Engineer: The target is the NTP pyrophosphohydrolase MazG putative catalytic core domain-containing protein from Streptomyces cinnamoneus.

Target sequence: MNTLAEAEDLWETVRRIKQFTDERRNLPQDMTLLLRLAKMQEELGELSQALIGAKGWNPRKGISHTQEDVLKETCDVILTAMVTLVTLTDDPGQAFDEHLDHIERRWKDHLRAEPGR

Starting minibinder sequence: MTRKEELRRELAEQDAEFSRDSQAAHAAVAADVRDPDAQDNLKRVNRDAKRKIDEIVDEYPEVQRQ

Structure prediction before any mutation:
Amino acid sequence: MNTLAEAEDLWETVRRIKQFTDERRNLPQDMTLLLRLAKMQEELGELSQALIGAKGWNPRKGISHTQEDVLKETCDVILTAMVTLVTLTDDPGQAFDEHLDHIERRWKDHLRAEPGR
Amino acid sequence: MTRKEELRRELAEQDAEFSRDSQAAHAAVAADVRDPDAQDNLKRVNRDAKRKIDEIVDEYPEVQRQ
Repeated sequence: MNTLAEAEDLWETVRRIKQFTDERRNLPQDMTLLLRLAKMQEELGELSQALIGAKGWNPRKGISHTQEDVLKETCDVILTAMVTLVTLTDDPGQAFDEHLDHIERRWKDHLRAEPGR
Repeated sequence: MTRKEELRRELAEQDAEFSRDSQAAHAAVAADVRDPDAQDNLKRVNRDAKRKIDEIVDEYPEVQRQ
């Protein structure tokens, strides 16, 4: 993601996914948001299962997943959060960029203020 | 309270339950990543939540048509 045009294409794609899903269900927006939150929780569980499977931590199943599976489930978590964001604001790119700036500033201030806490 | 409002409340309550159950299930896995009962419970929490959520959502088109 190296240009403004590429970033705008990404968020517009996510908005189209959200609109398509919403039109098929015809639910009120507060119910749609609750479904988005539940979907994020579901995708986190799927990611956990993929990681457990890729590490072979289940003694009965051994290695049952690949690192590609872990990558795909991580993308699903990210996508679901992005769909939630485009539901909440008309300018998701700005909202995300402003929050990144806030986090980076707080992180830099913490490193300077408390180097041995 | 209308049936539409009841369904929204049911979904919000189910979201909260799913979040608590998932949090507990993930904590149990983190405490012992090789515990197959904790791993199975994590999968079960997801499956049960999906079923309950689908039941709530599947009722809504019928109510909306009234």

Analyst: All structures and outcomes here are computed predictions, with no experimental check.

Engineer: What does N46Y do in the binder's second helix?

Analyst: It is predicted to bind far worse. Binder N46 rests against target E42 and hydrogen bonds to its backbone. With tyrosine, the model finds no reliable binding arrangement, so it is only an inference that a rigid aromatic ring fits poorly here.

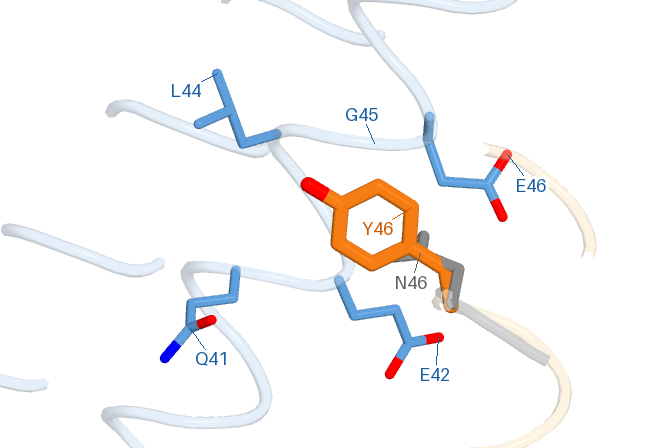
N46Y is shown with the old side chain in gray, the new one in orange, and target Q41, E42, L44, G45 and E46 in blue. In every panel, a dashed line is a polar contact in that particular model; the text counts only contacts that most of the models share.

Engineer: And S22H, in the first helix?

Analyst: That swap is expected to reduce affinity. Histidine keeps serine's contact with target Q41 and adds a hydrogen bond to its backbone. Some contacts appear elsewhere, but binder A12, F18 and V57 lose their packing against target L34, E42 and L35, respectively. The larger side chain may shift how the helices sit.

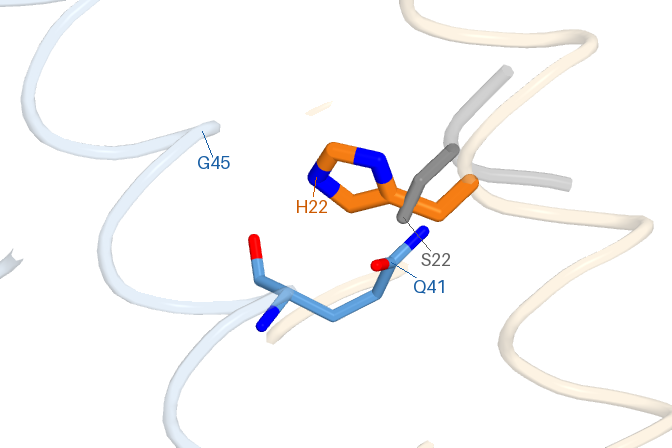
S22H is shown beside target Q41 and G45.

Engineer: What about Y60R, late in the second helix?

Analyst: This mutant is less likely to bind, by the model. The tyrosine lies against target L27, P28 and M31, and without it the binder's placement is uncertain. That nonpolar patch probably suits a ring better than a charged group.

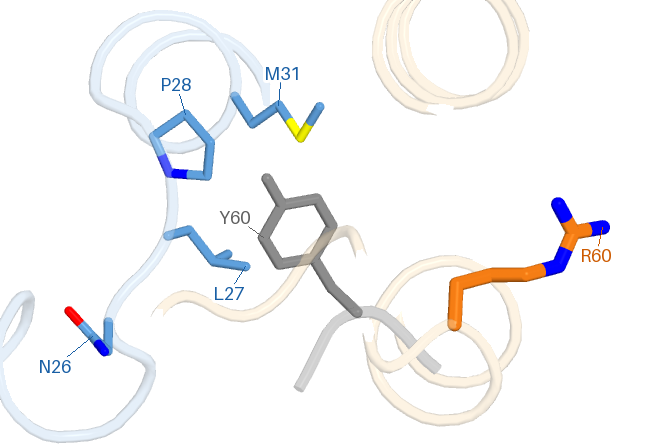
Y60R appears with target N26, L27, P28 and M31.

Engineer: How does an acid at position 22 fare, with S22E?

Analyst: It is predicted to be damaging. Glutamate still touches target Q41 and hydrogen bonds to the backbone of target G45. Despite some gains elsewhere, binder L11 and V57 both come away from target L35. Histidine and glutamate each add a hydrogen bond yet fare worse, which suggests that small size matters more here.

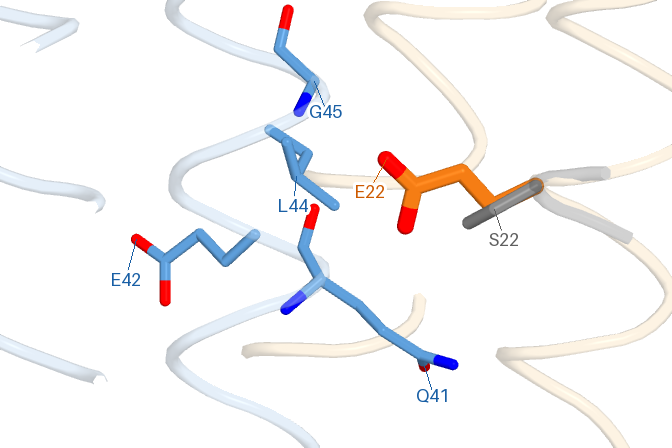
S22E is drawn with target Q41, E42, L44 and G45.

Engineer: What if D15N removes a charge from the first helix?

Analyst: The swap is predicted to be tolerated, with no real gain, so the parent sequence stays. Aspartate leans on target L34, whereas asparagine hydrogen bonds to that residue's backbone. The negative charge appears dispensable.

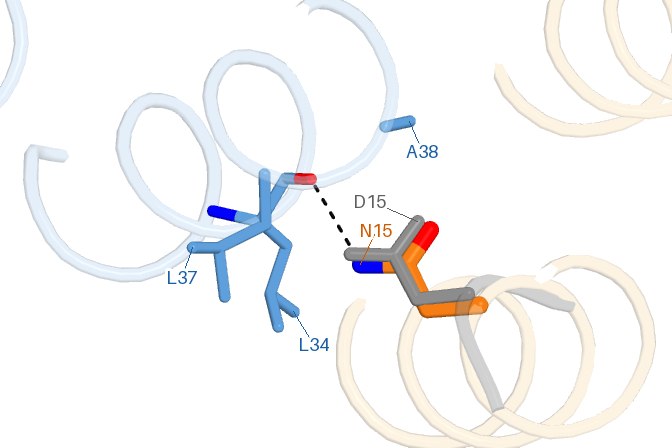
D15N is shown near target L34, L37 and A38.

Engineer: And Q39R, early in the second helix?

Analyst: It is expected to reduce affinity sharply. Binder Q39 sits against target I52 and N58, with a hydrogen bond to N58 and a backbone hydrogen bond with target Q49. The mutant has no dependable pose. Repulsion from R60 and K61 in the nearby target loop is one possible cause.

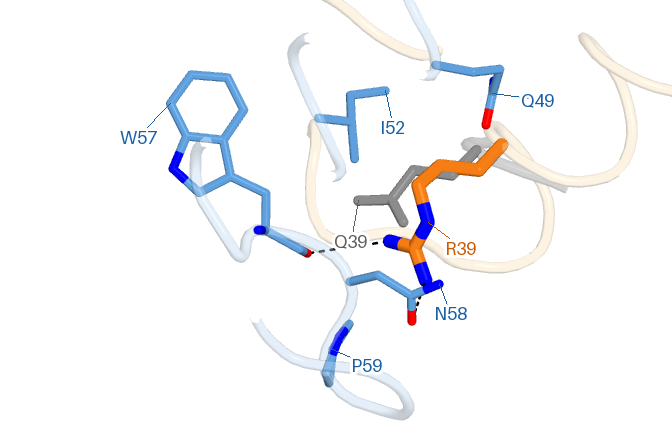
Q39R appears with target Q49, I52, W57, N58 and P59.

Engineer: What happens one helical turn along, with L42Q?

Analyst: Predicted binding is about the same, and the swap is not kept. Leucine only grazes target S48 and Q49, while glutamine hydrogen bonds to both. Among other shifts, however, binder H26 loses its own bond to target S48, so gains and losses may cancel.

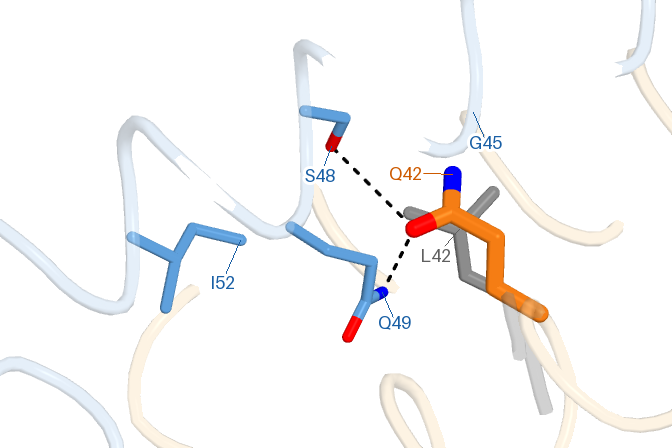
L42Q is drawn with target G45, S48, Q49 and I52.

Engineer: How about F18V+N46R, one swap in each helix?

Analyst: By the model, this mutant is far less likely to bind. In the parent sequence, binder F18 covers target A38, Q41 and E42, and binder N46 also meets E42. Valine could leave that surface uncovered, but the mutant's contacts are uncertain, and this pair alone cannot show which swap is responsible.

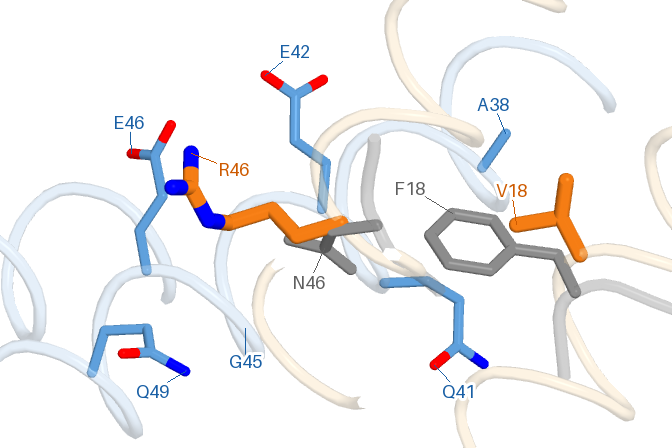
F18V+N46R is shown with target A38, Q41, E42, G45, E46 and Q49.

Engineer: And Y60I+Q64D, near the binder's C-terminus?

Analyst: The pair is predicted to bind worse, and no clear pose emerges. Binder Q64 only brushes target N26, while Y60 covers the target's L27, P28 and M31 patch. Isoleucine may be too small to replace the ring, though the new aspartate could also contribute.

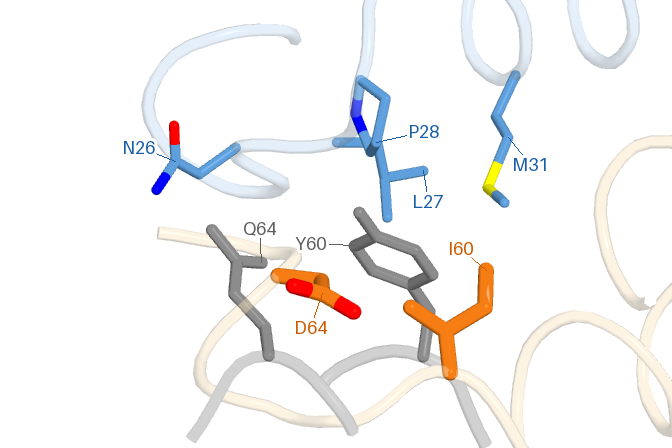
Y60I+Q64D appears beside target N26, L27, P28 and M31.

Engineer: What does V33L+K50N do, in the binder's loop and second helix?

Analyst: Expected affinity is essentially unchanged, so neither swap carries forward. Leucine touches target W57 just as valine does. At binder position 50, a salt bridge to target E42 becomes a hydrogen bond, which suggests that this charge pair is not essential.

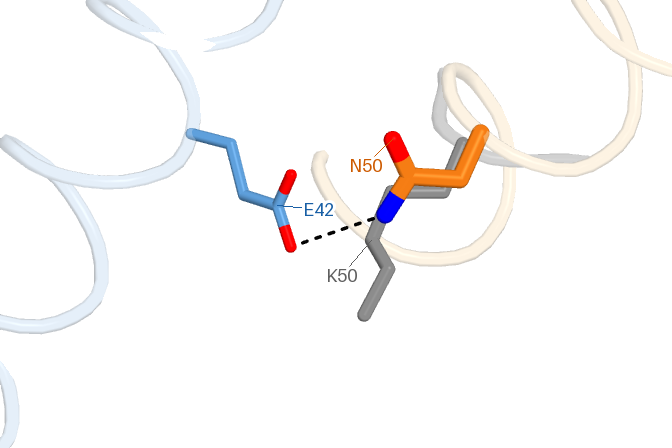
K50N is shown with target E42.

Engineer: What about S19Q, in the first helix?

Analyst: It is predicted to be damaging. Both serine and glutamine make only marginal contact with target Q41, so the local contacts do not explain the result. Packing shifts elsewhere, including the loss of binder Y60's contact with target L27.

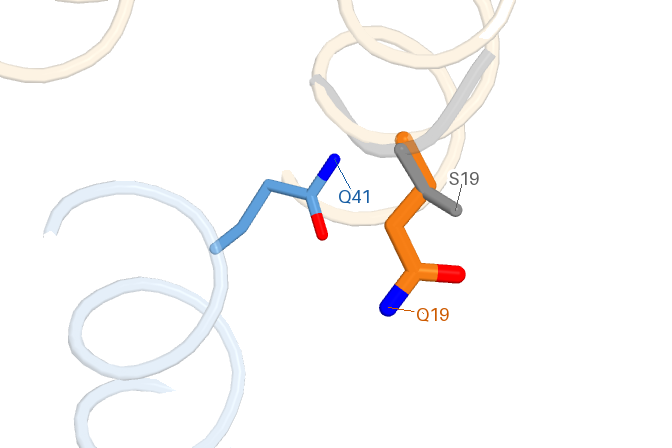
S19Q is drawn next to target Q41.

Engineer: And L11M+H26V, both in that helix?

Analyst: A large drop in affinity is expected. Binder L11 nestles among target M31, L34 and L35, and binder H26 hydrogen bonds to target S48. Valine's side chain cannot make that bond, and methionine might fit the nonpolar patch differently. The mutant cannot be placed reliably, and either swap could be responsible.

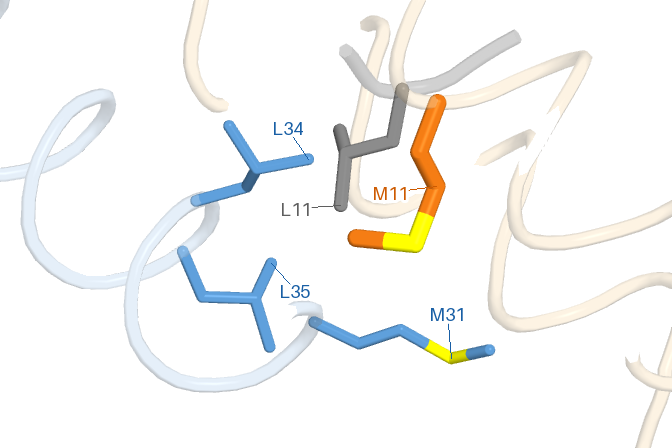
L11M is shown among target M31, L34 and L35.

Engineer: What if only position 26 changes, with H26W?

Analyst: The mutant is predicted to bind worse. Where histidine bonds to target S48, tryptophan gives no trustworthy pose. Its larger ring system may be unable to reproduce the geometry of that bond.

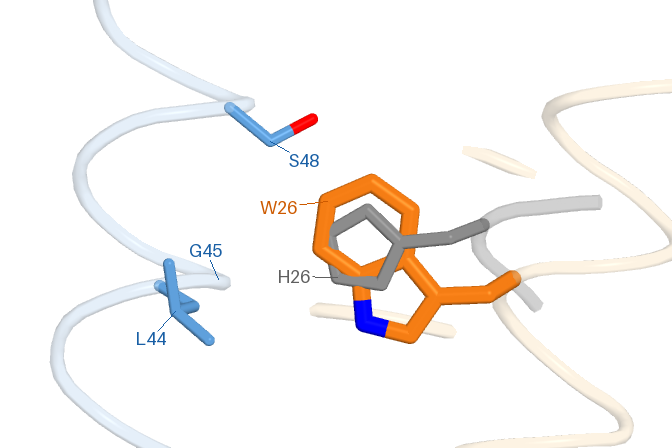
H26W appears with target L44, G45 and S48.

Engineer: How does Q39E fare?

Analyst: It is expected to enhance affinity, and this mutant becomes the parent sequence. Glutamate keeps the packing against target I52 and the hydrogen bond to N58, loses the bond with target Q49, and forms a salt bridge with target K61. Binder V29 also reaches target I52. Charge matching with this basic loop would explain why glutamate and arginine have opposite effects.

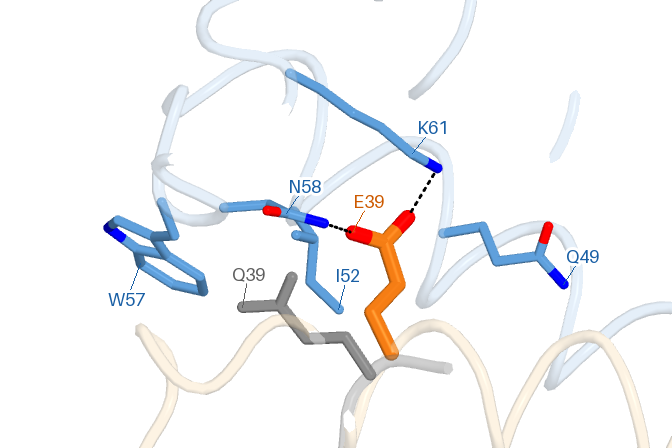
Q39E is drawn with target Q49, I52, W57, N58 and K61.

Engineer: On that parent sequence, what does H26R do?

Analyst: Binding becomes less likely, by the model. Arginine hydrogen bonds to target Q41 and lies against L44, but the bond to target S48 is gone. Together with the other swaps here, this suggests that histidine's particular reach and polarity suit the site.

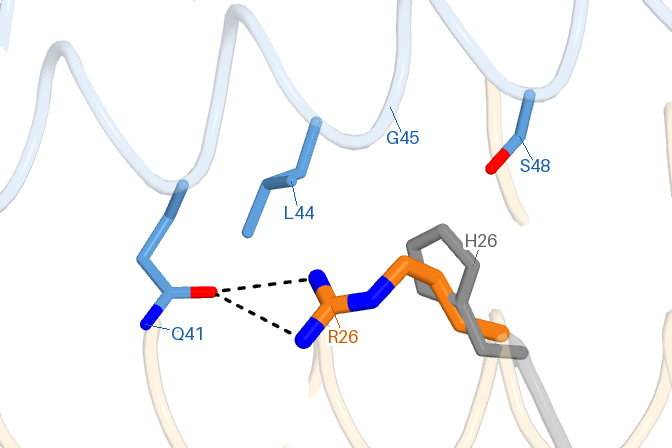
H26R is shown near target Q41, L44, G45 and S48.

Engineer: And N46R as a single swap?

Analyst: It is predicted to be advantageous and joins Q39E in the parent sequence. Asparagine engages only target E42, whereas arginine stretches across target E42, G45, E46 and Q49, hydrogen bonding to Q49 and the G45 backbone. Binder K50 loses its salt bridge to target E42, but a flexible, positive side chain at 46 seems to suit this acidic stretch. That casts suspicion on F18V in the earlier pair, although the parent sequence differs.

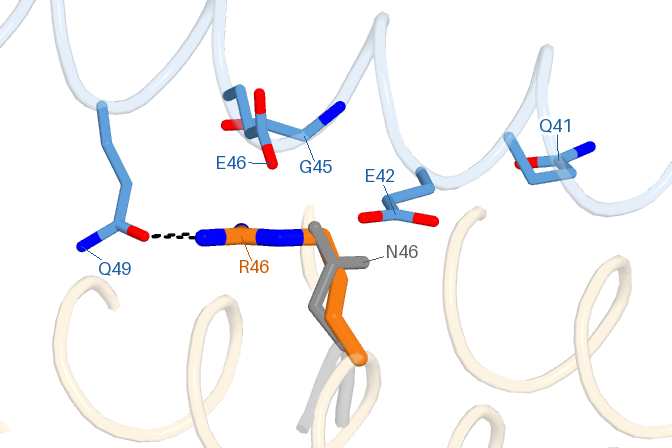
N46R appears with target Q41, E42, G45, E46 and Q49.

Engineer: What about D15Q?

Analyst: The prediction is neutral, and aspartate stays. Glutamine keeps the contact with target L34 and extends to L37, with no evident benefit. As with asparagine, the position seems to accept an uncharged polar residue.

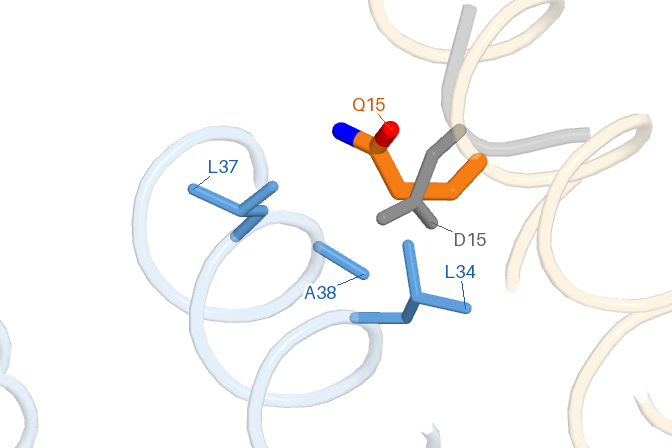
D15Q is drawn beside target L34, L37 and A38.

Engineer: How does K43I+P61L do, both in the second helix?

Analyst: This mutant is predicted to bind better, and both swaps enter the parent sequence. Isoleucine settles against target Q49, which lysine hardly reaches. Leucine meets target L27, whereas proline has no consistent contact, and binder Q64 gains a hydrogen bond to the backbone of target N26. Added nonpolar packing or a steadier helix without proline could help, but neither swap can be credited alone.

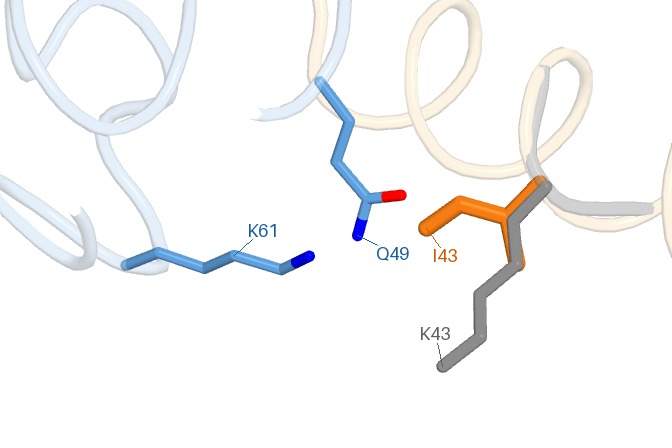
K43I is shown with target Q49 and K61.

Engineer: And R8M, early in the first helix?

Analyst: It is predicted to be tolerated without improving anything, so arginine remains. Methionine preserves the contacts with target P28 and M31 and replaces the salt bridge to target D30 with simple packing. A long side chain may be enough here.

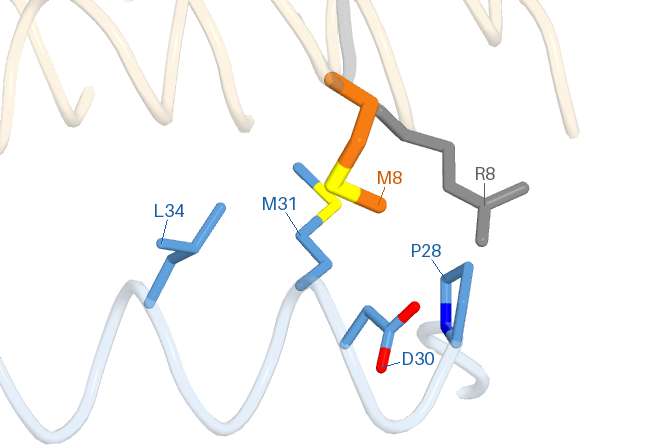
R8M appears with target P28, D30, M31 and L34.

Engineer: Which design is best overall?

Analyst: The one carrying Q39E+K43I+N46R+P61L, which is predicted to bind far better than the start and has a confidently modelled interface.

Final sequence: MTRKEELRRELAEQDAEFSRDSQAAHAAVAADVRDPDAEDNLIRVRRDAKRKIDEIVDEYLEVQRQ

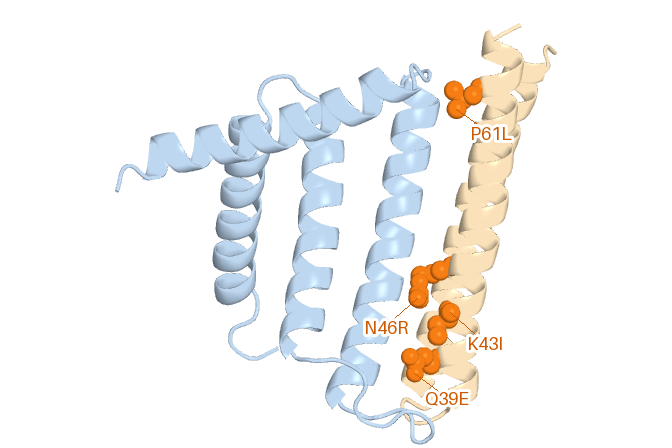
The whole final complex shows the target in pale blue, the binder in pale orange, and the side chains that differ from the start as orange spheres.

Engineer: What does this target want from a binder?

Analyst: The predictions favor nonpolar cover for target L27, P28, M31, L34 and L35, supplied by binder L11, A12, V57, L61 and an aromatic Y60. In the middle, they favor binder F18 against target A38 and Q41, serines at 19 and 22 bonding to Q41, histidine at 26 bonding to target S48, and possibly isoleucine at 43 against target Q49.

They also favor matching charges. In the final model, binder R46 forms a salt bridge with target E46, binder E39 with target K61, and binder D37 and D40 with target R60. The binder's charges at 8, 15 and 50 appear more negotiable.

The predictions argue against arginine at binder position 39, tyrosine at 46, larger residues at 19 or 22, and replacing H26, Y60 or, probably, F18. An extra hydrogen bond seems to offer little when existing contacts are lost in exchange.